Target, BolA-like protein 3 from Heterotrichida (possibly a single domain): MALRIFRLVRSFSIELRVIEKIKKNLDDNAKIDVVDLSGGCGAMLQIKVSSDKFKGLTVVQQHRLVNKCIEGEDLHGFRLETSSLS

Starting nanobody: QVQLVESGGGLVQAGASLRLSCAASGSISISSDIYMGWYRQAPGKQRELVAAINLNTGATNYADSVKGRFTISRDRAKNMVYLQMNSLKPEDTAVYYCNFLAVSPNRVIDSWGQGTQVTVSS

Co-folded model of the target and the binder:
């Protein structure tokens, strides 16, 4: 029941699709915050991801992991902010 | 950013009760549709939904395995949820994670707690 409700909500927007891909391909426990900076057009996203999978990685390596997770989305632009969970 | 603080886990005998709490704090938009709930993960198993509640409406959902034994409730003013776990069984042993999902027209926040261990011994 709850899973089906979440699936309906999660398939509705680009923000939710990005979150789903990061959870599936990187870390199901990640803290994720996605904001559409383009006023709802989806042309520019701010993507913040905190994950224990980033522990010991440089910022470049962290961003590479996130980019790989979302490479299937046709995003015109996005900004990444990554951190390890403390 | 949303911070989640979980509490209430522990070691108990089969048949006992526990109450888990999860408080969400930080920048939370009043206009967001907010879902909070509990997932659990036992060693070697995939994470599964236990119970969820919509903070705005009070609508609830439960996994079949916990219906009648677990009750999720909310304190909307404090952005808190509680999971009352009665008639605990050894198969309820897992790490329990609080989840916070806020959805608004231009933003989605999906956040997780650090987890709290629940161990039920026979």
């Amino acid at each position: 029941m709850a899973l089906r409700i979440f699936r309906l909500v999660r398939s509705f927007s680009i923000e939710l699709r990005v979150i789903e891909k990061i959870k599936k391909n990187l870390d199901d426990n990640a803290k994720i915050d996605v904001v559409d900076l383009s006023g709802g057009c989806g042309a520019m996203l701010q993507i913040k991801v905190s994950s224990d999978k980033f522990k010991g990685l440089t910022v470049v390596q962290q961003h590479r992991l996130v980019n790989k997770c979302i490479e299937g989305e046709d995003l015109h632009g996005f900004r990444l902010e990554t951190s390890s969970l403390s | 950013q949303v911070q989640l603080v979980e509490s209430g886990g522990g070691l108990v005998q089969a048949g006992a009760s526990l109450r888990l709490s999860c408080a969400a704090s930080g920048s939370i938009s009043i206009s967001s549709d907010i879902y909070m709930g509990w997932y659990r993960q036992a060693p070697g198993k995939q994470r599964e939904l236990v119970a969820a509640i919509n903070l705005n409406t009070g609508a609830t959902n439960y996994a079949d395995s916990v219906k009648g034994r677990f009750t999720i409730s909310r304190d909307r003013a404090k952005n808190m949820v509680y999971l009352q776990m009665n008639s605990l069984k050894p198969e309820d042993t897992a790490v329990y994670y609080c989840n916070f999902l806020a959805v608004s027209p231009n933003r989605v926040i999906d956040s997780w707690g650090q987890g709290t261990q629940v161990t039920v011994s026979s």

The site combines the target's N-terminal loop, a helix bearing Glu15, Leu16, Ile19 and Lys23, and a strand running through Ile32 to Asp36. The nanobody's CDR3 pairs with this strand through backbone hydrogen bonds, while CDR1 and CDR2 meet the loop. Numbering is sequential along each chain. All structures and binding changes are computed, not measured, and reflect a model's assessment of each interface. Each step mutates the reference, the best nanobody so far.

Step 1 changes tyrosine 35 to asparagine in CDR1, and leucine 101 to tyrosine and arginine 107 to serine in CDR3. Predicted affinity is lower. The first two residues packed on target Phe6, while Arg107 formed a salt bridge with target Asp33. No reliable pose emerges, but lost nonpolar contact and charge pairing are plausible causes.

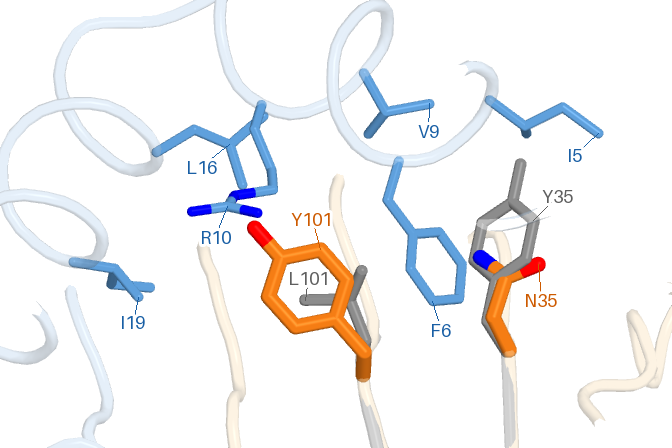
Leucine 101 to tyrosine and tyrosine 35 to asparagine, overlaid on the reference pose near target Phe6, with old side chains gray, new ones orange and target residues blue. Only one of the repeated predictions is pictured each time, with dashes for its possible hydrogen bonds; the text goes by what most predictions agree on, which may be fewer bonds.

Step 2 mutates arginine 107 to glutamate, valine 108 to isoleucine and isoleucine 109 to leucine, all in CDR3. The variant is expected to be a weaker binder. Its placement is uncertain, but glutamate could repel target Asp33, and isoleucine may crowd the helix where Val108 fitted.

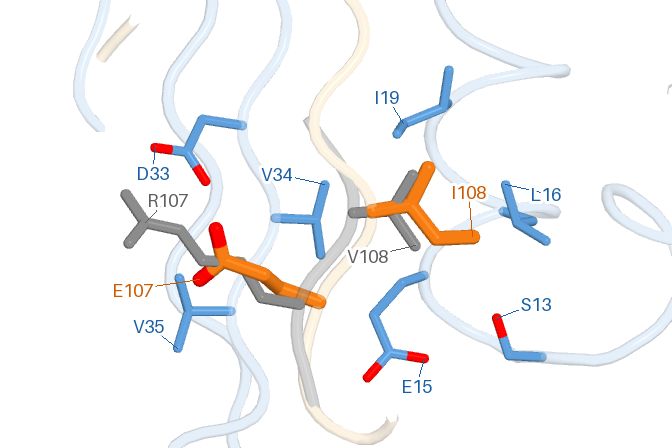
Valine 108 to isoleucine and arginine 107 to glutamate, overlaid on the reference pose near target Leu16 and Asp33.

In step 3, tyrosine 35 to glutamine accompanies asparagine 106 to tyrosine and valine 108 to proline. The predicted effect is negative. Binder residues 106 and 108 made backbone bonds with target Asp36 and Val34. The new contacts are unresolved, but proline lacks an amide hydrogen and may interrupt this pairing.

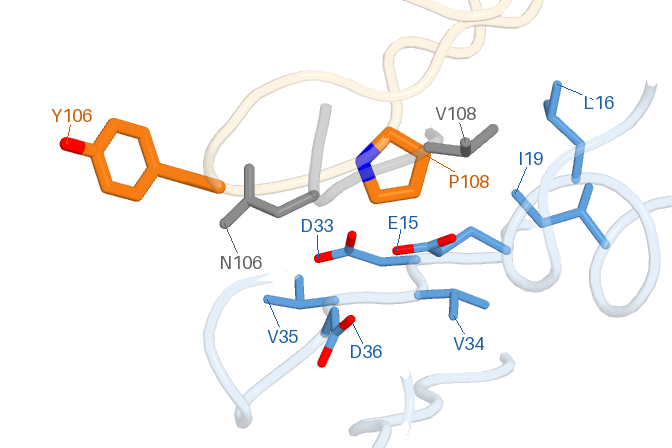
Valine 108 to proline and asparagine 106 to tyrosine, with target Val34 and Asp36.

Step 4 combines asparagine 61 to tyrosine in CDR2 with valine 103 to threonine and isoleucine 109 to leucine in CDR3. The set is predicted to be deleterious. The original residues touched target Met1 and Ala2, Val9, and Asp33, respectively. Without a dependable pose, the cause remains open.

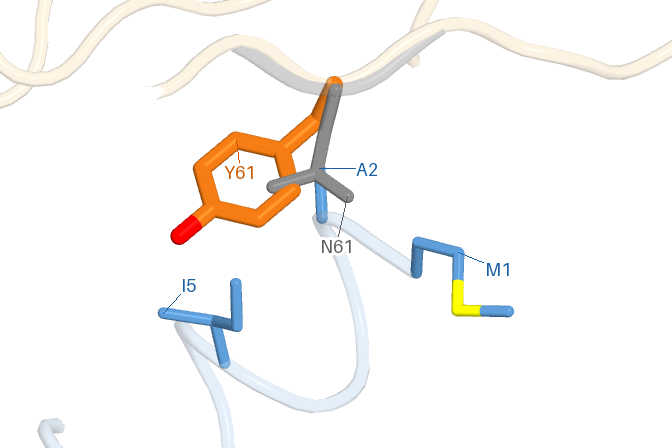
Asparagine 61 to tyrosine, overlaid on the reference pose near target Met1 and Ala2.

Step 5 introduces tyrosine 35 to glutamate, asparagine 54 to glutamate in CDR2 and aspartate 110 to tyrosine in CDR3. Predicted affinity is much higher, and this variant becomes the reference. The pose shifts: both glutamates pack on target Ile5, and Glu35 also bonds to its backbone. Tyr110 gives up aspartate's salt bridge with target Lys23 but packs on Ile19, Lys23 and Ile32. An aromatic ring plausibly suits this largely nonpolar patch, although no mutation is tested alone.

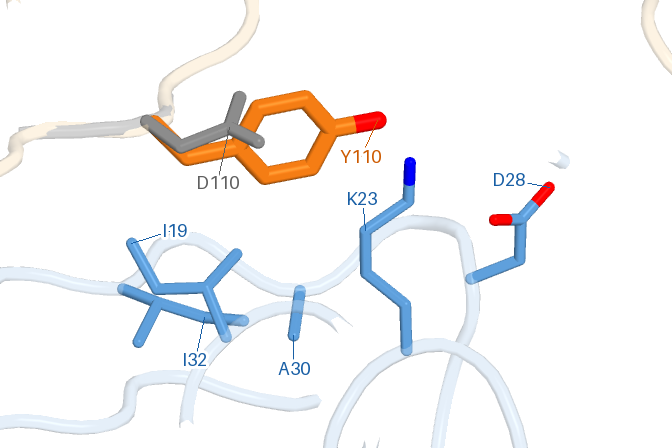
Aspartate 110 to tyrosine, with target Ile19, Lys23 and Ile32.

Step 6 changes glutamate 35 to valine, asparagine 106 to arginine and valine 108 to alanine. The result is expected to be a stronger binder and replaces the reference. Val35 of the binder trades a hydrogen bond for nonpolar packing on target Ile5 and Leu8, and the long Arg106 reaches target Gly39 and Gly40. Ala108 keeps its backbone bond and touches only Glu15 on the target helix, perhaps letting CDR3 settle closer. Binder Leu101 also gains target Leu16, and binder Asp33 pairs with target Arg10.

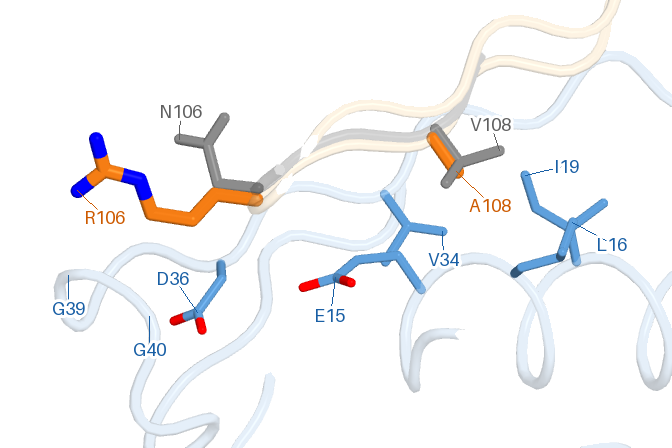
Valine 108 to alanine and asparagine 106 to arginine, with target Glu15, Gly39 and Gly40.

For step 7, alanine 52 to valine and asparagine 61 to histidine in CDR2 join alanine 108 to methionine. The predicted effect is strongly negative. The alanines lay against target Ile5 and Glu15, and Asn61 bonded to target Arg4. The complex is poorly defined, possibly because the larger side chains do not fit.

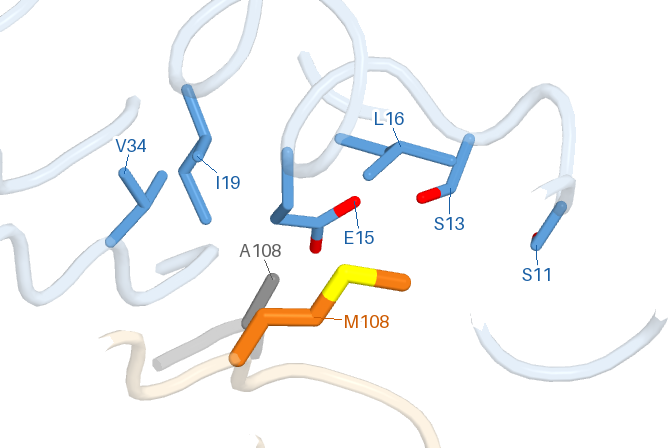
Alanine 108 to methionine, with target Glu15, Leu16 and Ile19.

Step 8 reverts valine 35 to glutamate and arginine 106 to asparagine, and adds tyrosine 110 to serine. Predicted affinity falls sharply. No pose is trustworthy. Both reverted residues were tolerated in step 5, which casts suspicion on serine, too small to cover the target's Ile19 and Ile32 patch.

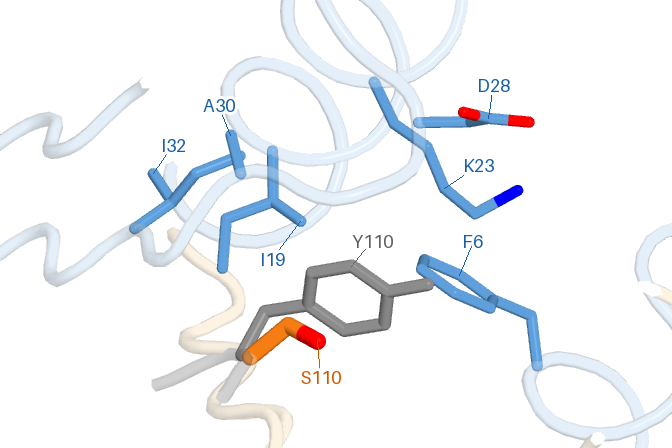
Tyrosine 110 to serine, overlaid on the reference pose near target Ile19, Lys23 and Ile32.

Step 9 tests valine 35 to proline, leucine 101 to phenylalanine and, in CDR3, serine 111 to leucine. A much weaker binder is expected. Leu101 sat among target Phe6, Val9 and Leu16, whereas Ser111 only grazed target Lys31. Although the new arrangement is unclear, phenylalanine could overfill that space and proline could distort CDR1.

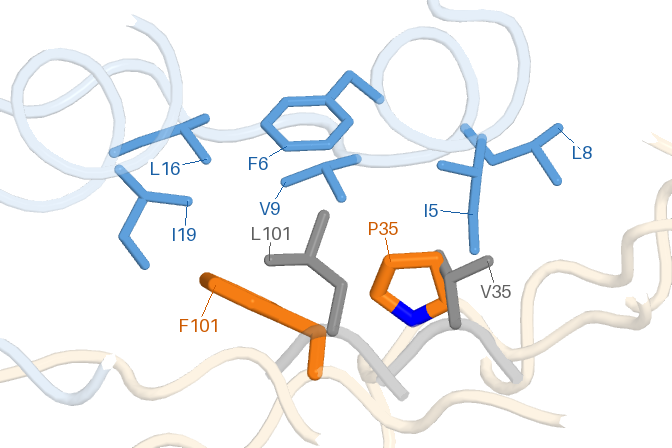
Leucine 101 to phenylalanine and valine 35 to proline, overlaid on the reference pose near target Phe6 and Leu16.

Step 10 mutates leucine 101 to valine, arginine 107 to methionine and tyrosine 110 to tryptophan. Together they are predicted to be highly deleterious. Methionine cannot keep the salt bridge to target Asp33, and the other two reshape the packing around target Phe6 and Ile19. The model cannot place the variant convincingly.

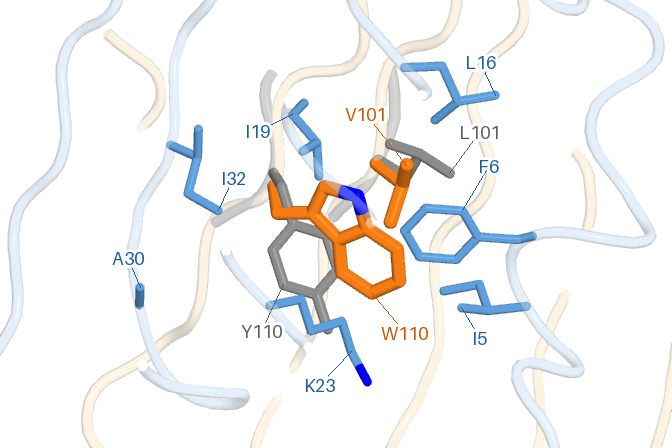
Tyrosine 110 to tryptophan and leucine 101 to valine, overlaid on the reference pose near target Phe6 and Ile19.

Step 11 brings together aspartate 33 to isoleucine in CDR1, asparagine 56 to glycine in CDR2 and alanine 108 to valine. Predicted affinity is far lower. Binder position 33 loses a salt bridge with target Arg10 and a hydrogen bond with Ser11, while position 56 makes no stable contact in either form. Val108 gains target Ile19 and Tyr110 bonds to target Lys23, but these additions apparently do not offset the polar losses.

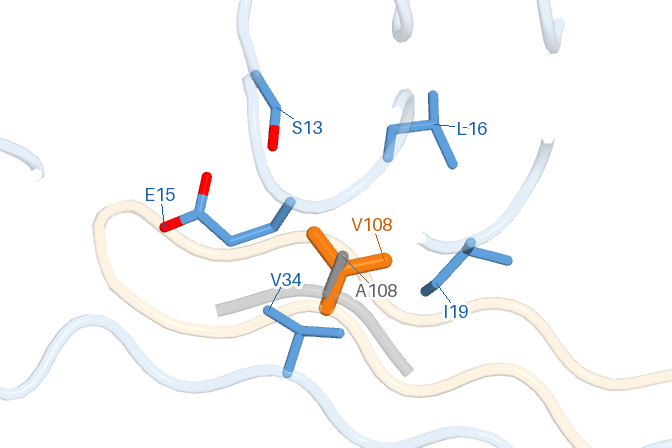
Alanine 108 to valine, with target Glu15 and Ile19.

In step 12, the mutations are isoleucine 53 to histidine in CDR2, arginine 106 to lysine and tyrosine 110 to leucine. Their predicted effect is markedly negative. Ile53 only brushed target Leu8. Lysine retains the charge and leucine the nonpolar character, so shape may matter, though no firm pose supports this.

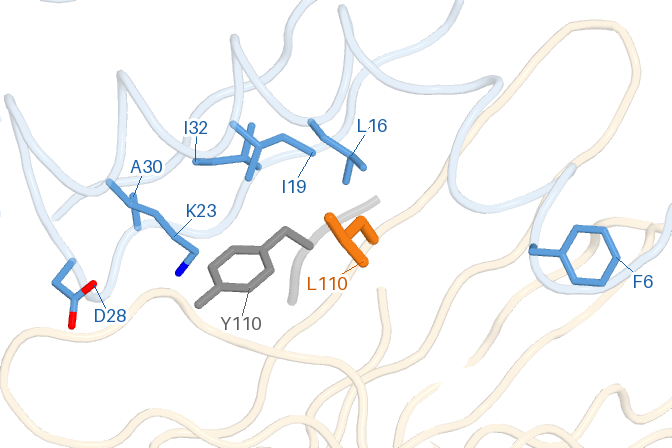
Tyrosine 110 to leucine, with target Ile19, Lys23 and Ile32.

Step 13 changes alanine 52 to phenylalanine, arginine 106 to isoleucine and arginine 107 to alanine. The variant is expected to be a far weaker binder. Its binding mode is undetermined, but it adds bulk beside target Ile5 and removes the side chains that reached target Gly40 and Asp33.

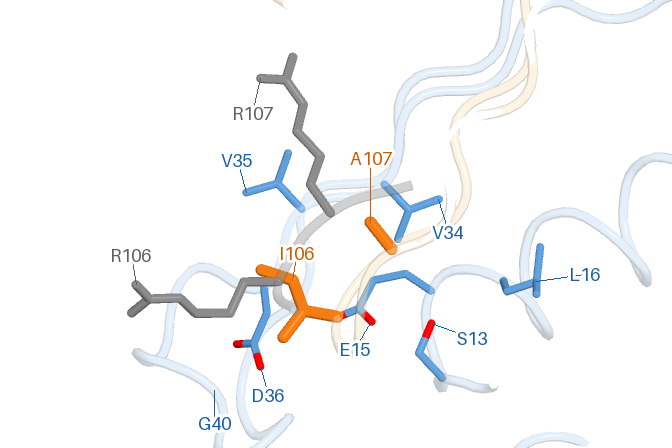
Arginine 106 to isoleucine and arginine 107 to alanine, overlaid on the reference pose near target Asp36 and Gly40.

Step 14 applies glutamate 54 to aspartate, isoleucine 109 to methionine and tyrosine 110 to phenylalanine. Predicted affinity drops steeply. The first two residues had only marginal target contact, and phenylalanine keeps the ring. Tyrosine's hydroxyl may matter, but the old contacts do not explain the loss and the new ones are unknown.

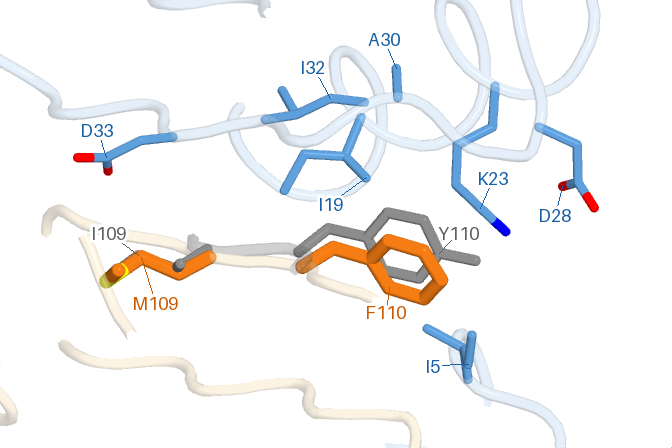
Tyrosine 110 to phenylalanine and isoleucine 109 to methionine, with target Ile19, Lys23 and Asp33.

Step 15 mutates asparagine 61 to glutamine, alanine 102 to serine in CDR3 and serine 111 to threonine. The combination is predicted to be beneficial and becomes the reference. Where Asn61 bonded to target Arg4, the longer Gln61 packs on Leu3 and Arg4 and bonds to the backbone of Arg4 and Ile5. Ser102 and Thr111 remain peripheral, so glutamine is the likeliest contributor, though it is not isolated.

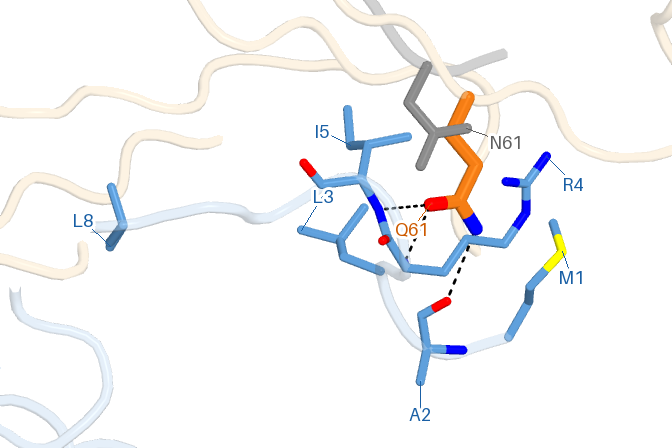
Asparagine 61 to glutamine, with target Leu3, Arg4 and Ile5.

Step 16 combines leucine 101 to isoleucine, arginine 106 to asparagine and tyrosine 110 to valine. The predicted effect is heavily negative. In the reference, Leu101 packs on target Phe6 and Leu16, Arg106 reaches the glycines, and Tyr110 also bonds to the target's Asp28 backbone. No credible pose results, perhaps because the replacements cannot reproduce these contacts.

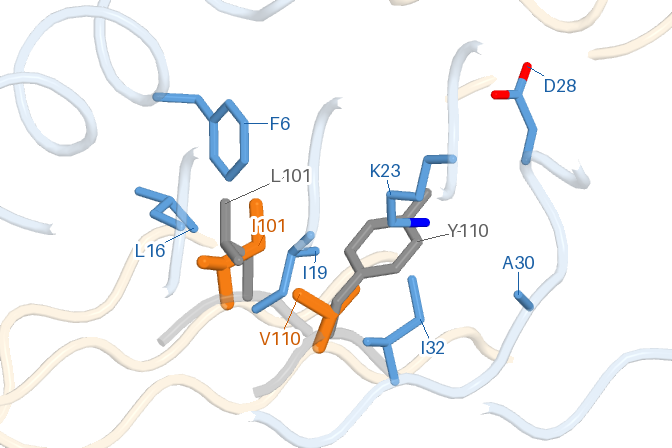
Tyrosine 110 to valine and leucine 101 to isoleucine, with target Phe6, Ile19 and Asp28.

The best design, from step 15, carries the mutations accumulated in steps 5, 6 and 15. It has a confidently modelled interface and is expected to be a much stronger binder than the start.

Final nanobody: QVQLVESGGGLVQAGASLRLSCAASGSISISSDIVMGWYRQAPGKQRELVAAIELNTGATQYADSVKGRFTISRDRAKNMVYLQMNSLKPEDTAVYYCNFLSVSPRRAIYTWGQGTQVTVSS

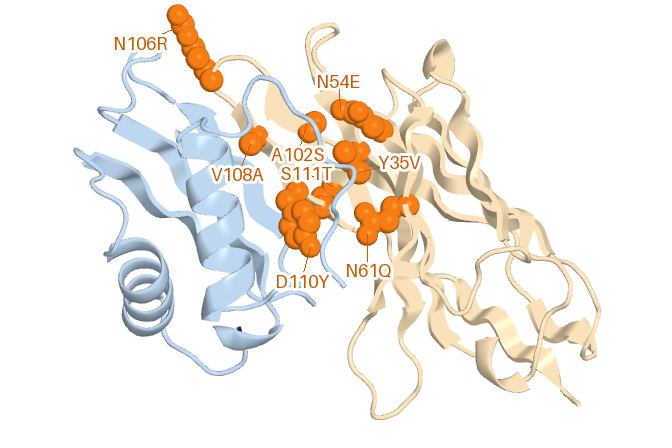
The final complex, with the target pale blue, the binder pale orange and side chains that differ from the start as orange spheres.

For this target, the predictions favor a CDR3 that pairs with the strand at Ile32, Val34 and Asp36. On that backbone they favor tyrosine at binder position 110 over the Ile19, Lys23 and Ile32 patch, a small residue at 108 against the helix, arginine at 107 opposite Asp33, and arginine at 106 reaching Gly39 and Gly40. Binder Leu101 and Val35 supply nonpolar contact with target Phe6, and Gln61 bonds to the N-terminal loop's backbone. The predictions disfavor replacing Tyr110 or Leu101, removing the charge at 107 or binder position 33, adding bulk at 52 or 108, and placing proline in the paired strand. Because every step changes three residues, each individual preference remains an inference.